Refining a minibinder against a COX assembly mitochondrial protein

A histidine, able both to hydrogen-bond and to offer a flat ring for packing, sits between an arginine and a cysteine on one helix of the COX assembly mitochondrial protein from Chlamydomonadales. The surface around it is the target site for an 87-residue helical minibinder.

Target sequence: MGWWPWGTSSASKEATAKQTAKLERKCRHCRTGLAGCRKANVDDPGACKNLEIRLVACFAEGLCKPDADEHRRCYSSLYKTGLYKGVGHCGEYEERMKACLRKQKLYPFP

Starting binder: MDKTKEYLEKLIEIYEELKKELGEDTDLIKELKELIKEVKKDLKFQEKDMFQMLPYSILYELEEIPSEKLKEIRDKLKKLVKEINKN

All structures and binding effects here are computed in silico, and none is measured. Each candidate is built from the best design so far, called the reference, and compared with it. The first reference is the starting binder, which the model cannot place on the target with confidence.

The first candidate carries Y56F and Y60F, and the modelled interaction gets weaker. Both substitutions remove a hydroxyl from an aromatic ring on the binder's third helix. With no reliable pose before or after, the decline cannot be traced to a contact.

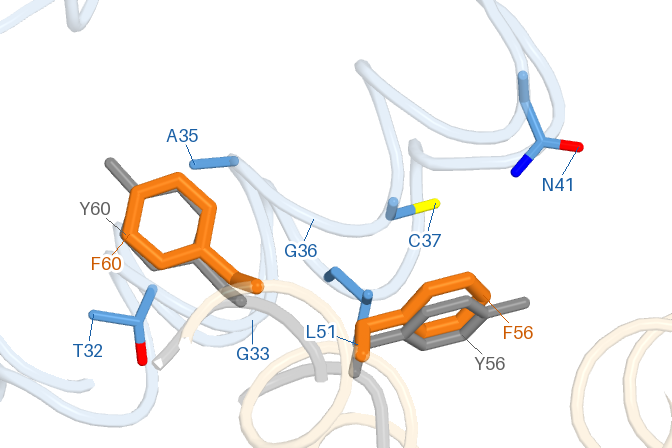
Y56F and Y60F with target Thr32, Gly36 and Asn41, showing old side chains in gray, new ones in orange and target residues in blue. Only one of the repeated predictions is pictured each time, with dashes for its possible hydrogen bonds; the text goes by what most predictions agree on, which may be fewer bonds.

With L35A in the second helix and M53L in the third, the predicted effect is roughly neutral. One hydrophobic side chain shrinks and another becomes branched, but the binder's placement remains uncertain, and neither is kept.

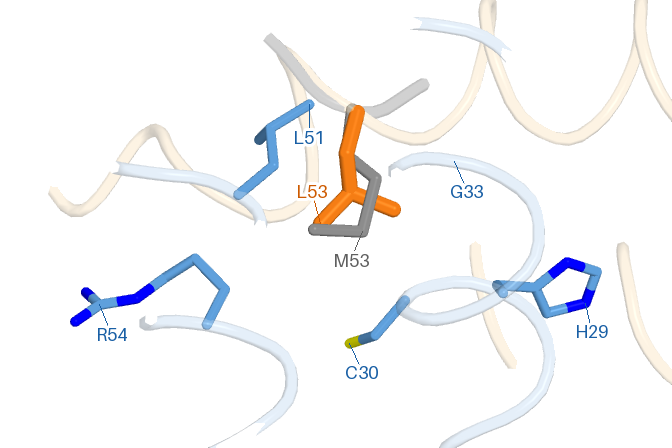
M53L with target His29, Cys30 and Arg54.

Pairing L35I with Y60L has a negative predicted effect. Isoleucine suits a helix somewhat less than leucine does, and position 60 loses its ring. Either might matter, but there is no dependable pose to check.

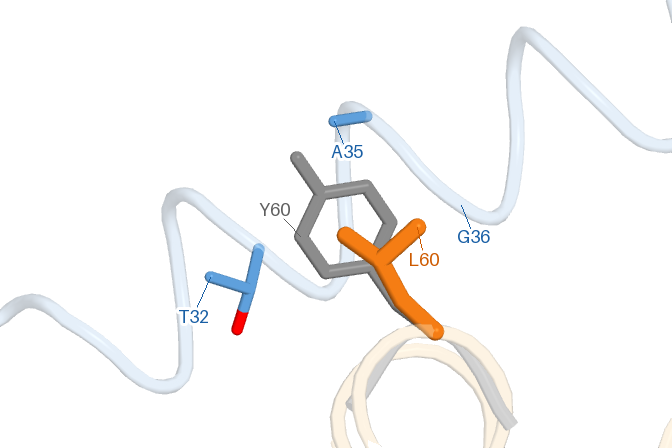
Y60L with target Thr32, Ala35 and Gly36.

D49E and E61I, both in the third helix, weaken the modelled interaction. One lengthens an acidic side chain and the other replaces an acid with a hydrophobic group. The binder still has no settled position, so the cause stays open.

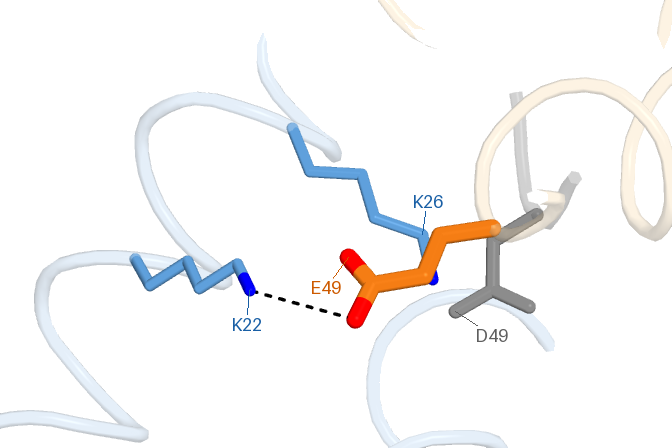
D49E with target Lys22 and Lys26, the old binder laid onto the new pose.

For K48N with E63L, the predicted effect is negative. The pair removes a positive and a negative charge from the third helix without yielding a trustworthy pose. The starting binder remains the reference.

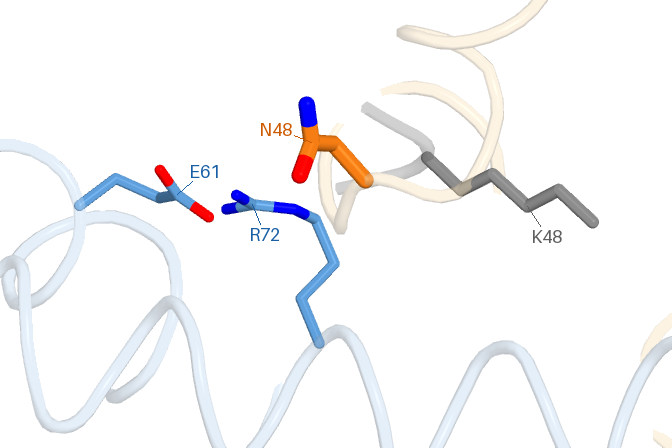
K48N with target Glu61 and Arg72, the old binder laid onto the new pose.

The next candidate combines E47T and M53E, and the modelled interaction gets stronger. A confident pose now appears. Binder Thr47, in the loop before the third helix, rests against target Tyr75 and Tyr79. Binder Glu53, within that helix, lies against target His29 and Cys30, hydrogen-bonds to the histidine and forms a salt bridge with target Arg54. Moving the acid plausibly suits both spots, clearing charge from an aromatic patch and placing it beside an arginine, though the two contributions cannot be separated. This candidate becomes the reference.

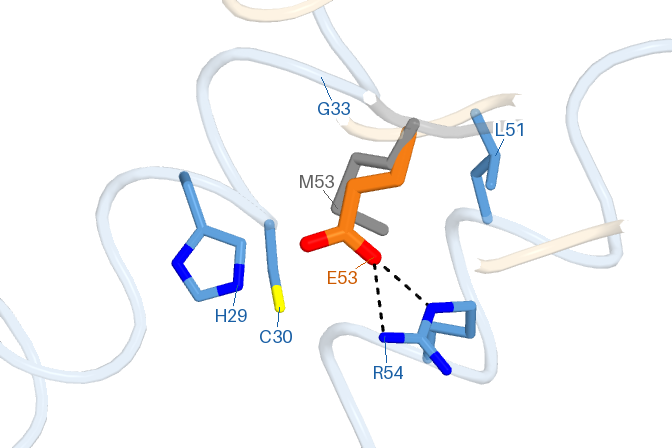
M53E with target His29, Cys30 and Arg54.

E61A alone makes the modelled interaction much weaker. In the reference, Glu61 on the binder's third helix forms a salt bridge with target Arg28. Alanine has neither the reach nor the charge for this, and the pose becomes uncertain, suggesting that the ion pair helps locate the helix.

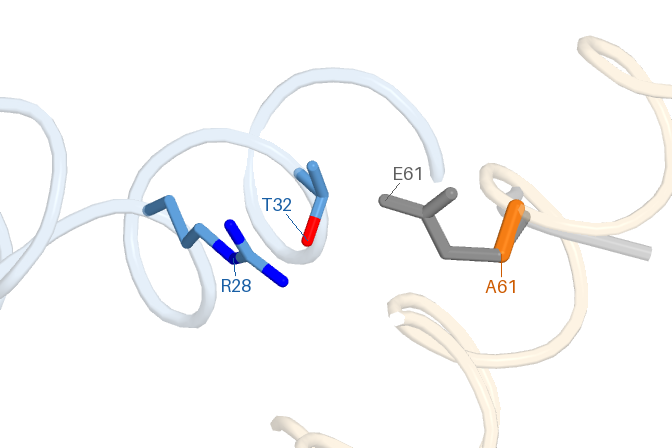
E61A with target Arg28 and Thr32.

Y56W has a strongly negative predicted effect. Binder Tyr56 lies across target Gly33, Gly36, Cys37 and Leu51, and hydrogen-bonds to Asn41 in a target loop. Glycines leave a shallow space on a helix where a ring can lie close to the backbone. Tryptophan gives no reliable pose, perhaps because it is wider and cannot put a polar group where the hydroxyl was.

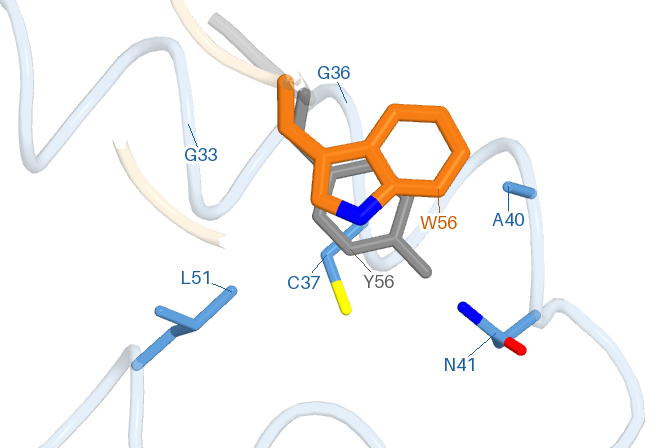
Y56W with target Gly33, Gly36, Cys37 and Asn41.

With E63R, the modelled interaction is essentially unchanged. Binder Glu63, farther along the third helix, leans on target Lys39 and forms a salt bridge with it, whereas arginine only grazes the lysine. Since even charge reversal is tolerated, this ion pair seems to contribute little. The reference keeps Glu63.

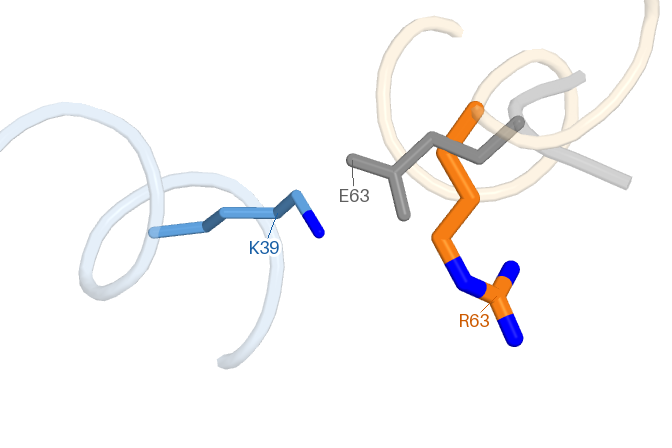
E63R with target Lys39.

L35F together with E53F leaves the modelled interaction far weaker. Binder Leu35 and Glu53 both touch target His29 in the reference. Two phenylalanines may crowd that histidine, and the polar bonds from position 53 to target His29 and Arg54 are no longer possible. The defined pose disappears, and either substitution could be responsible.

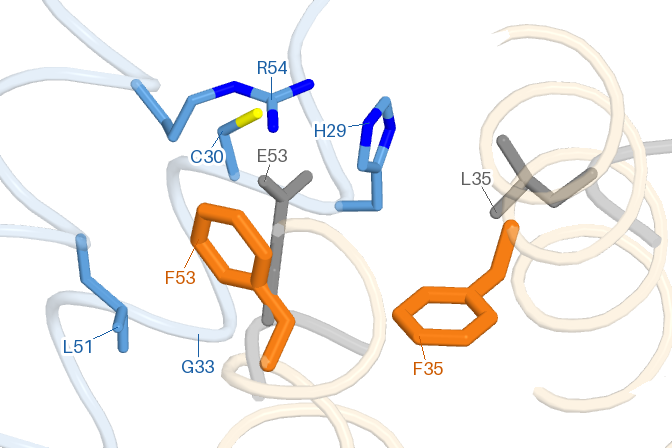
E53F and L35F with target His29, Cys30 and Arg54.

Y56F, this time on its own, has a large negative predicted effect. Phenylalanine retains the ring that covers target Gly33 and Gly36 but lacks the hydroxyl that bonds to target Asn41. So small a change is enough to unsettle the pose, which points to that hydrogen bond as an anchor.

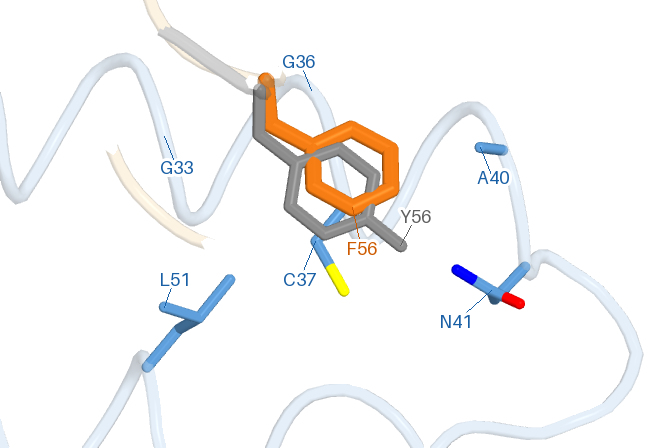
Y56F with target Gly33, Gly36 and Asn41.

When K48R and D49F are combined, the modelled interaction weakens sharply, and the model can no longer place the binder reliably. Near the start of the third helix, binder Lys48 has no persistent target contact, while Asp49 sits against target Asn50 and hydrogen-bonds to target Tyr75. Replacing that small polar group with a bulky ring is the likelier cause, although it is not tested alone.

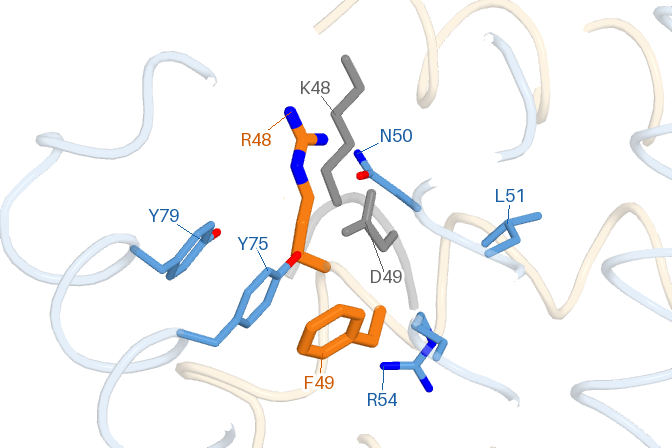
D49F and K48R with target Asn50, Arg54 and Tyr75, the variant laid onto the earlier design's pose.

M50I has a positive predicted effect. At this third-helix position, methionine and isoleucine both pack against target Arg54, whose long side chain offers a partly nonpolar surface. Binder Glu53 now also packs against that arginine, in addition to their salt bridge. The stiffer, branched residue may help seat this cluster, and the candidate becomes the reference.

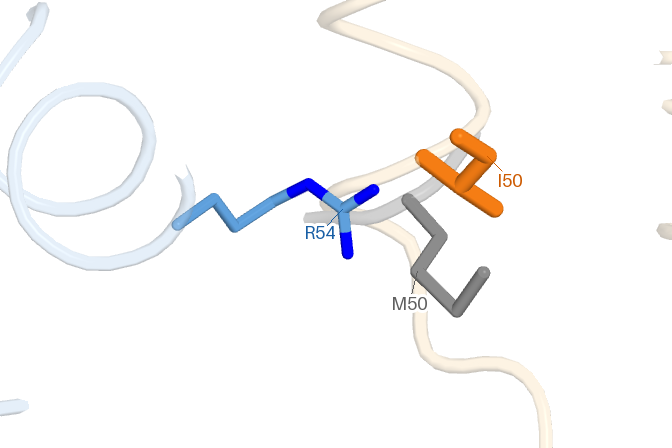
M50I with target Arg54.

K44T and Y56L make the modelled interaction much weaker, with no dependable pose. Binder Lys44, on the second helix, only brushes target Tyr79. Binder Tyr56 covers the glycine patch, here also reaching target Ala40, and bonds to target Asn41. Leucine offers neither ring nor hydroxyl, so the earlier single substitutions make Y56L the main suspect.

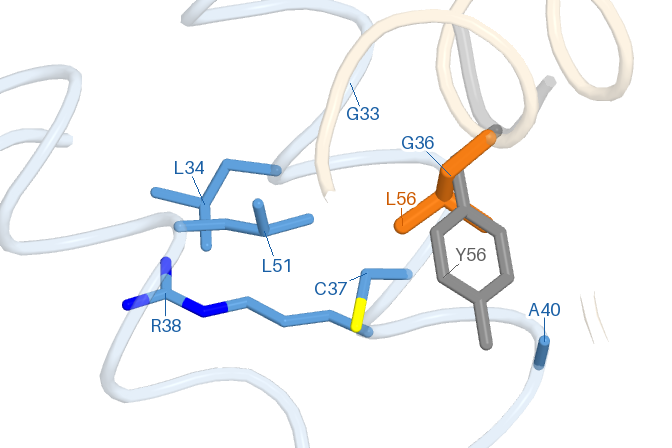
Y56L with target Gly33, Gly36, Cys37 and Ala40, the variant laid onto the earlier design's pose.

For T47L with E53M, the predicted effect is about neutral. Binder Leu47 rests on target Tyr75 and Tyr79 as threonine did. Binder Met53 keeps the packing against target His29, Cys30 and Arg54 but gives up the glutamate's polar bonds. Other binder residues appear to compensate: Glu31 and Ser57 hydrogen-bond to His29, and Asp49 trades its bond to target Asn50 for a salt bridge with Arg54. A charge at position 53 is thus dispensable in this setting, which hints that replacing Glu47 mattered in the earlier gain. The reference is unchanged.

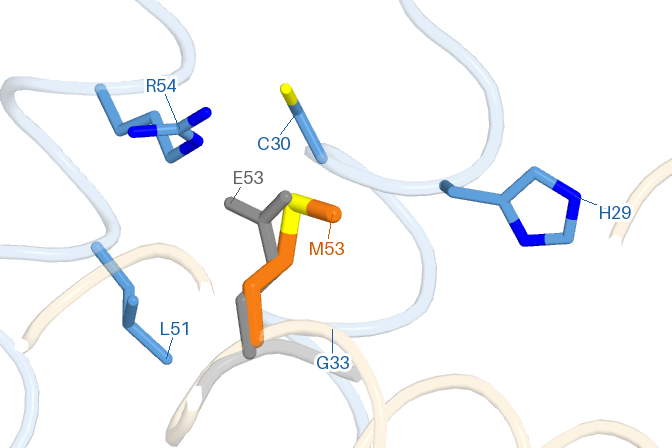
E53M with target His29, Cys30 and Arg54.

The predicted effect of I50L with S57A is strongly negative, and confidence in the pose is lost. Binder Ser57, on the third helix, touches and hydrogen-bonds to target Thr32, a bond that an alanine side chain cannot make. Leucine also reshapes the surface that binder Ile50 presents to target Arg54. The missing hydroxyl is a plausible cause, but the pair does not isolate it.

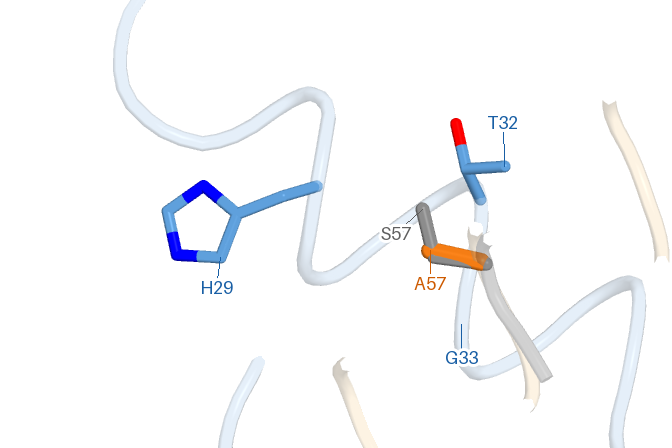
S57A with target His29, Thr32 and Gly33.

With D49I and E63K, the modelled interaction becomes far weaker and the placement uncertain. In this reference, binder Asp49 hydrogen-bonds to target Asn50 and lies against both it and Arg54, while binder Glu63 pairs with target Lys39. Because a positive charge at position 63 was tolerated earlier, suspicion falls mainly on putting a nonpolar isoleucine among the aspartate's polar partners.

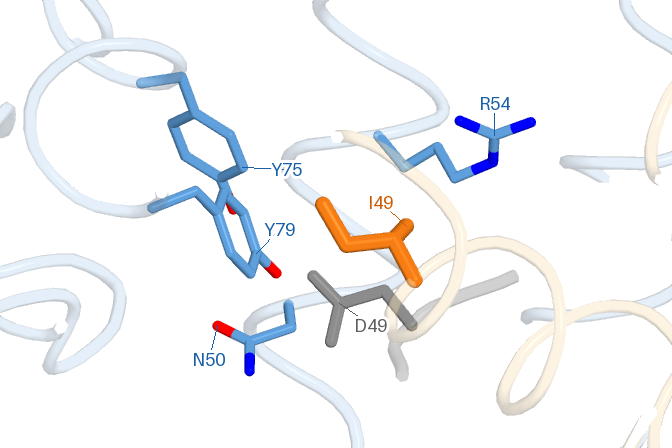
D49I with target Asn50, Arg54 and Tyr75.

T47W plus D49N has a large negative predicted effect, leaving no well-defined pose. Tryptophan may be too big for the spot beside target Tyr75 and Tyr79 that accepts threonine or leucine. Asparagine keeps the size of binder Asp49 but removes its charge near target Arg54 and alters its hydrogen bonding toward target Asn50. Either explanation, or both, could apply.

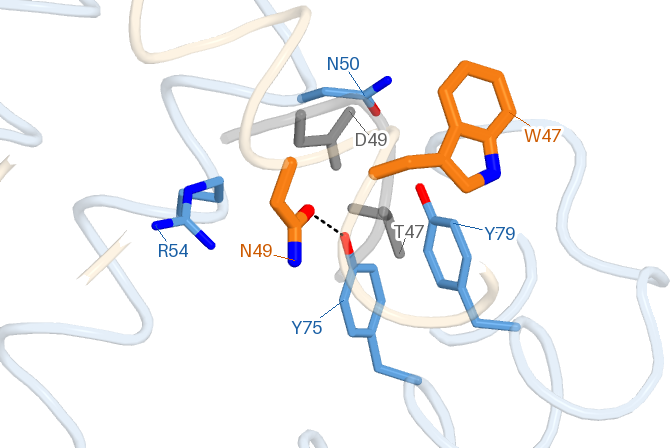
D49N and T47W with target Asn50, Arg54, Tyr75 and Tyr79.

I50M and P55A together make the modelled interaction stronger. The restored binder Met50 still packs against target Arg54, and position 55 has no lasting target contact as either proline or alanine. Nearby contacts shift: binder Glu53 gains target Leu51 as binder Tyr56 loses it, and binder Asp49 stops packing against Arg54. This candidate differs only by P55A from the earlier Met50 reference, which M50I had already improved upon, so the alanine appears to supply the gain. Proline cannot donate a backbone hydrogen bond, and replacing it may let the third helix sit more regularly. The candidate becomes the reference.

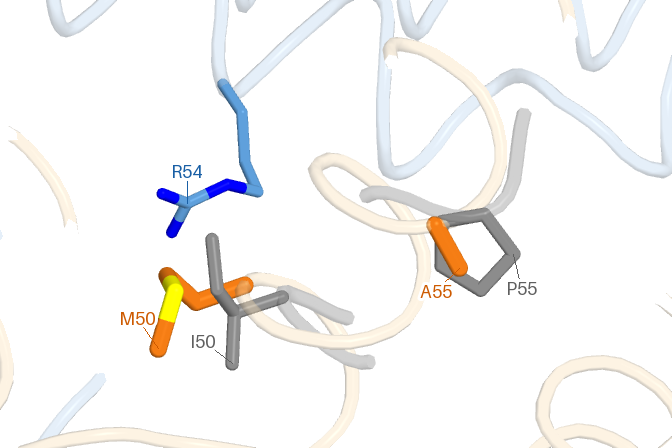
I50M and P55A with target Arg54.

That design is the best overall. It differs from the start by E47T, M53E and P55A, has a confidently modelled interface, and is predicted to interact far more strongly.

Final binder: MDKTKEYLEKLIEIYEELKKELGEDTDLIKELKELIKEVKKDLKFQTKDMFQELAYSILYELEEIPSEKLKEIRDKLKKLVKEINKN

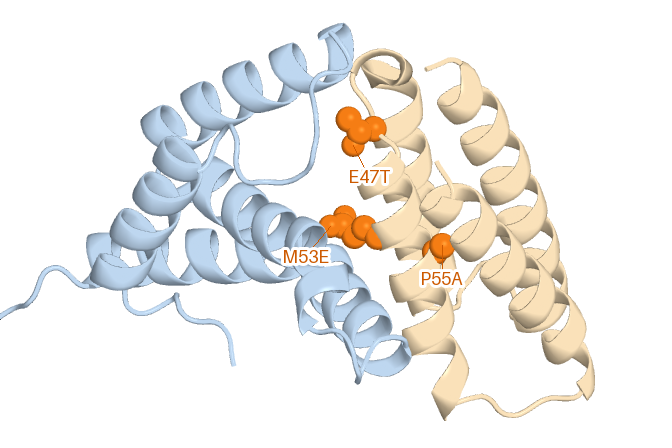
The whole final complex, with the target in pale blue, the binder in pale orange and side chains that differ from the start as orange spheres.

For this target, the predictions favor a binder helix laid along the surface from Arg28 to Asn41. The clearest needs are tyrosine at binder position 56, with its ring over target Gly33 and Gly36 and its hydroxyl at Asn41, and an acid at position 61 facing target Arg28. On less direct evidence, they favor serine at 57 for target Thr32, tyrosine at 60 against target Thr32, Ala35 and Gly36, and aspartate at 49, which in the final design hydrogen-bonds to target Asn50, Tyr75 and Tyr84.

Elsewhere the binder has more latitude. Position 47 suits a modest uncharged side chain against target Tyr75 and Tyr79, and position 50 accepts methionine or isoleucine against target Arg54. Position 53 suits a long, flexible side chain between target His29 and Arg54, either glutamate or, alongside Leu47, methionine. Position 55 favors alanine over proline despite making no steady contact, and the salt bridge from position 63 looks optional. The predictions argue against replacing Tyr56, even with another aromatic residue, or removing the acid at 61. More tentatively, they discourage giving up the polar groups at 49 and 57 or adding bulky rings at 35, 47, 49 and 53.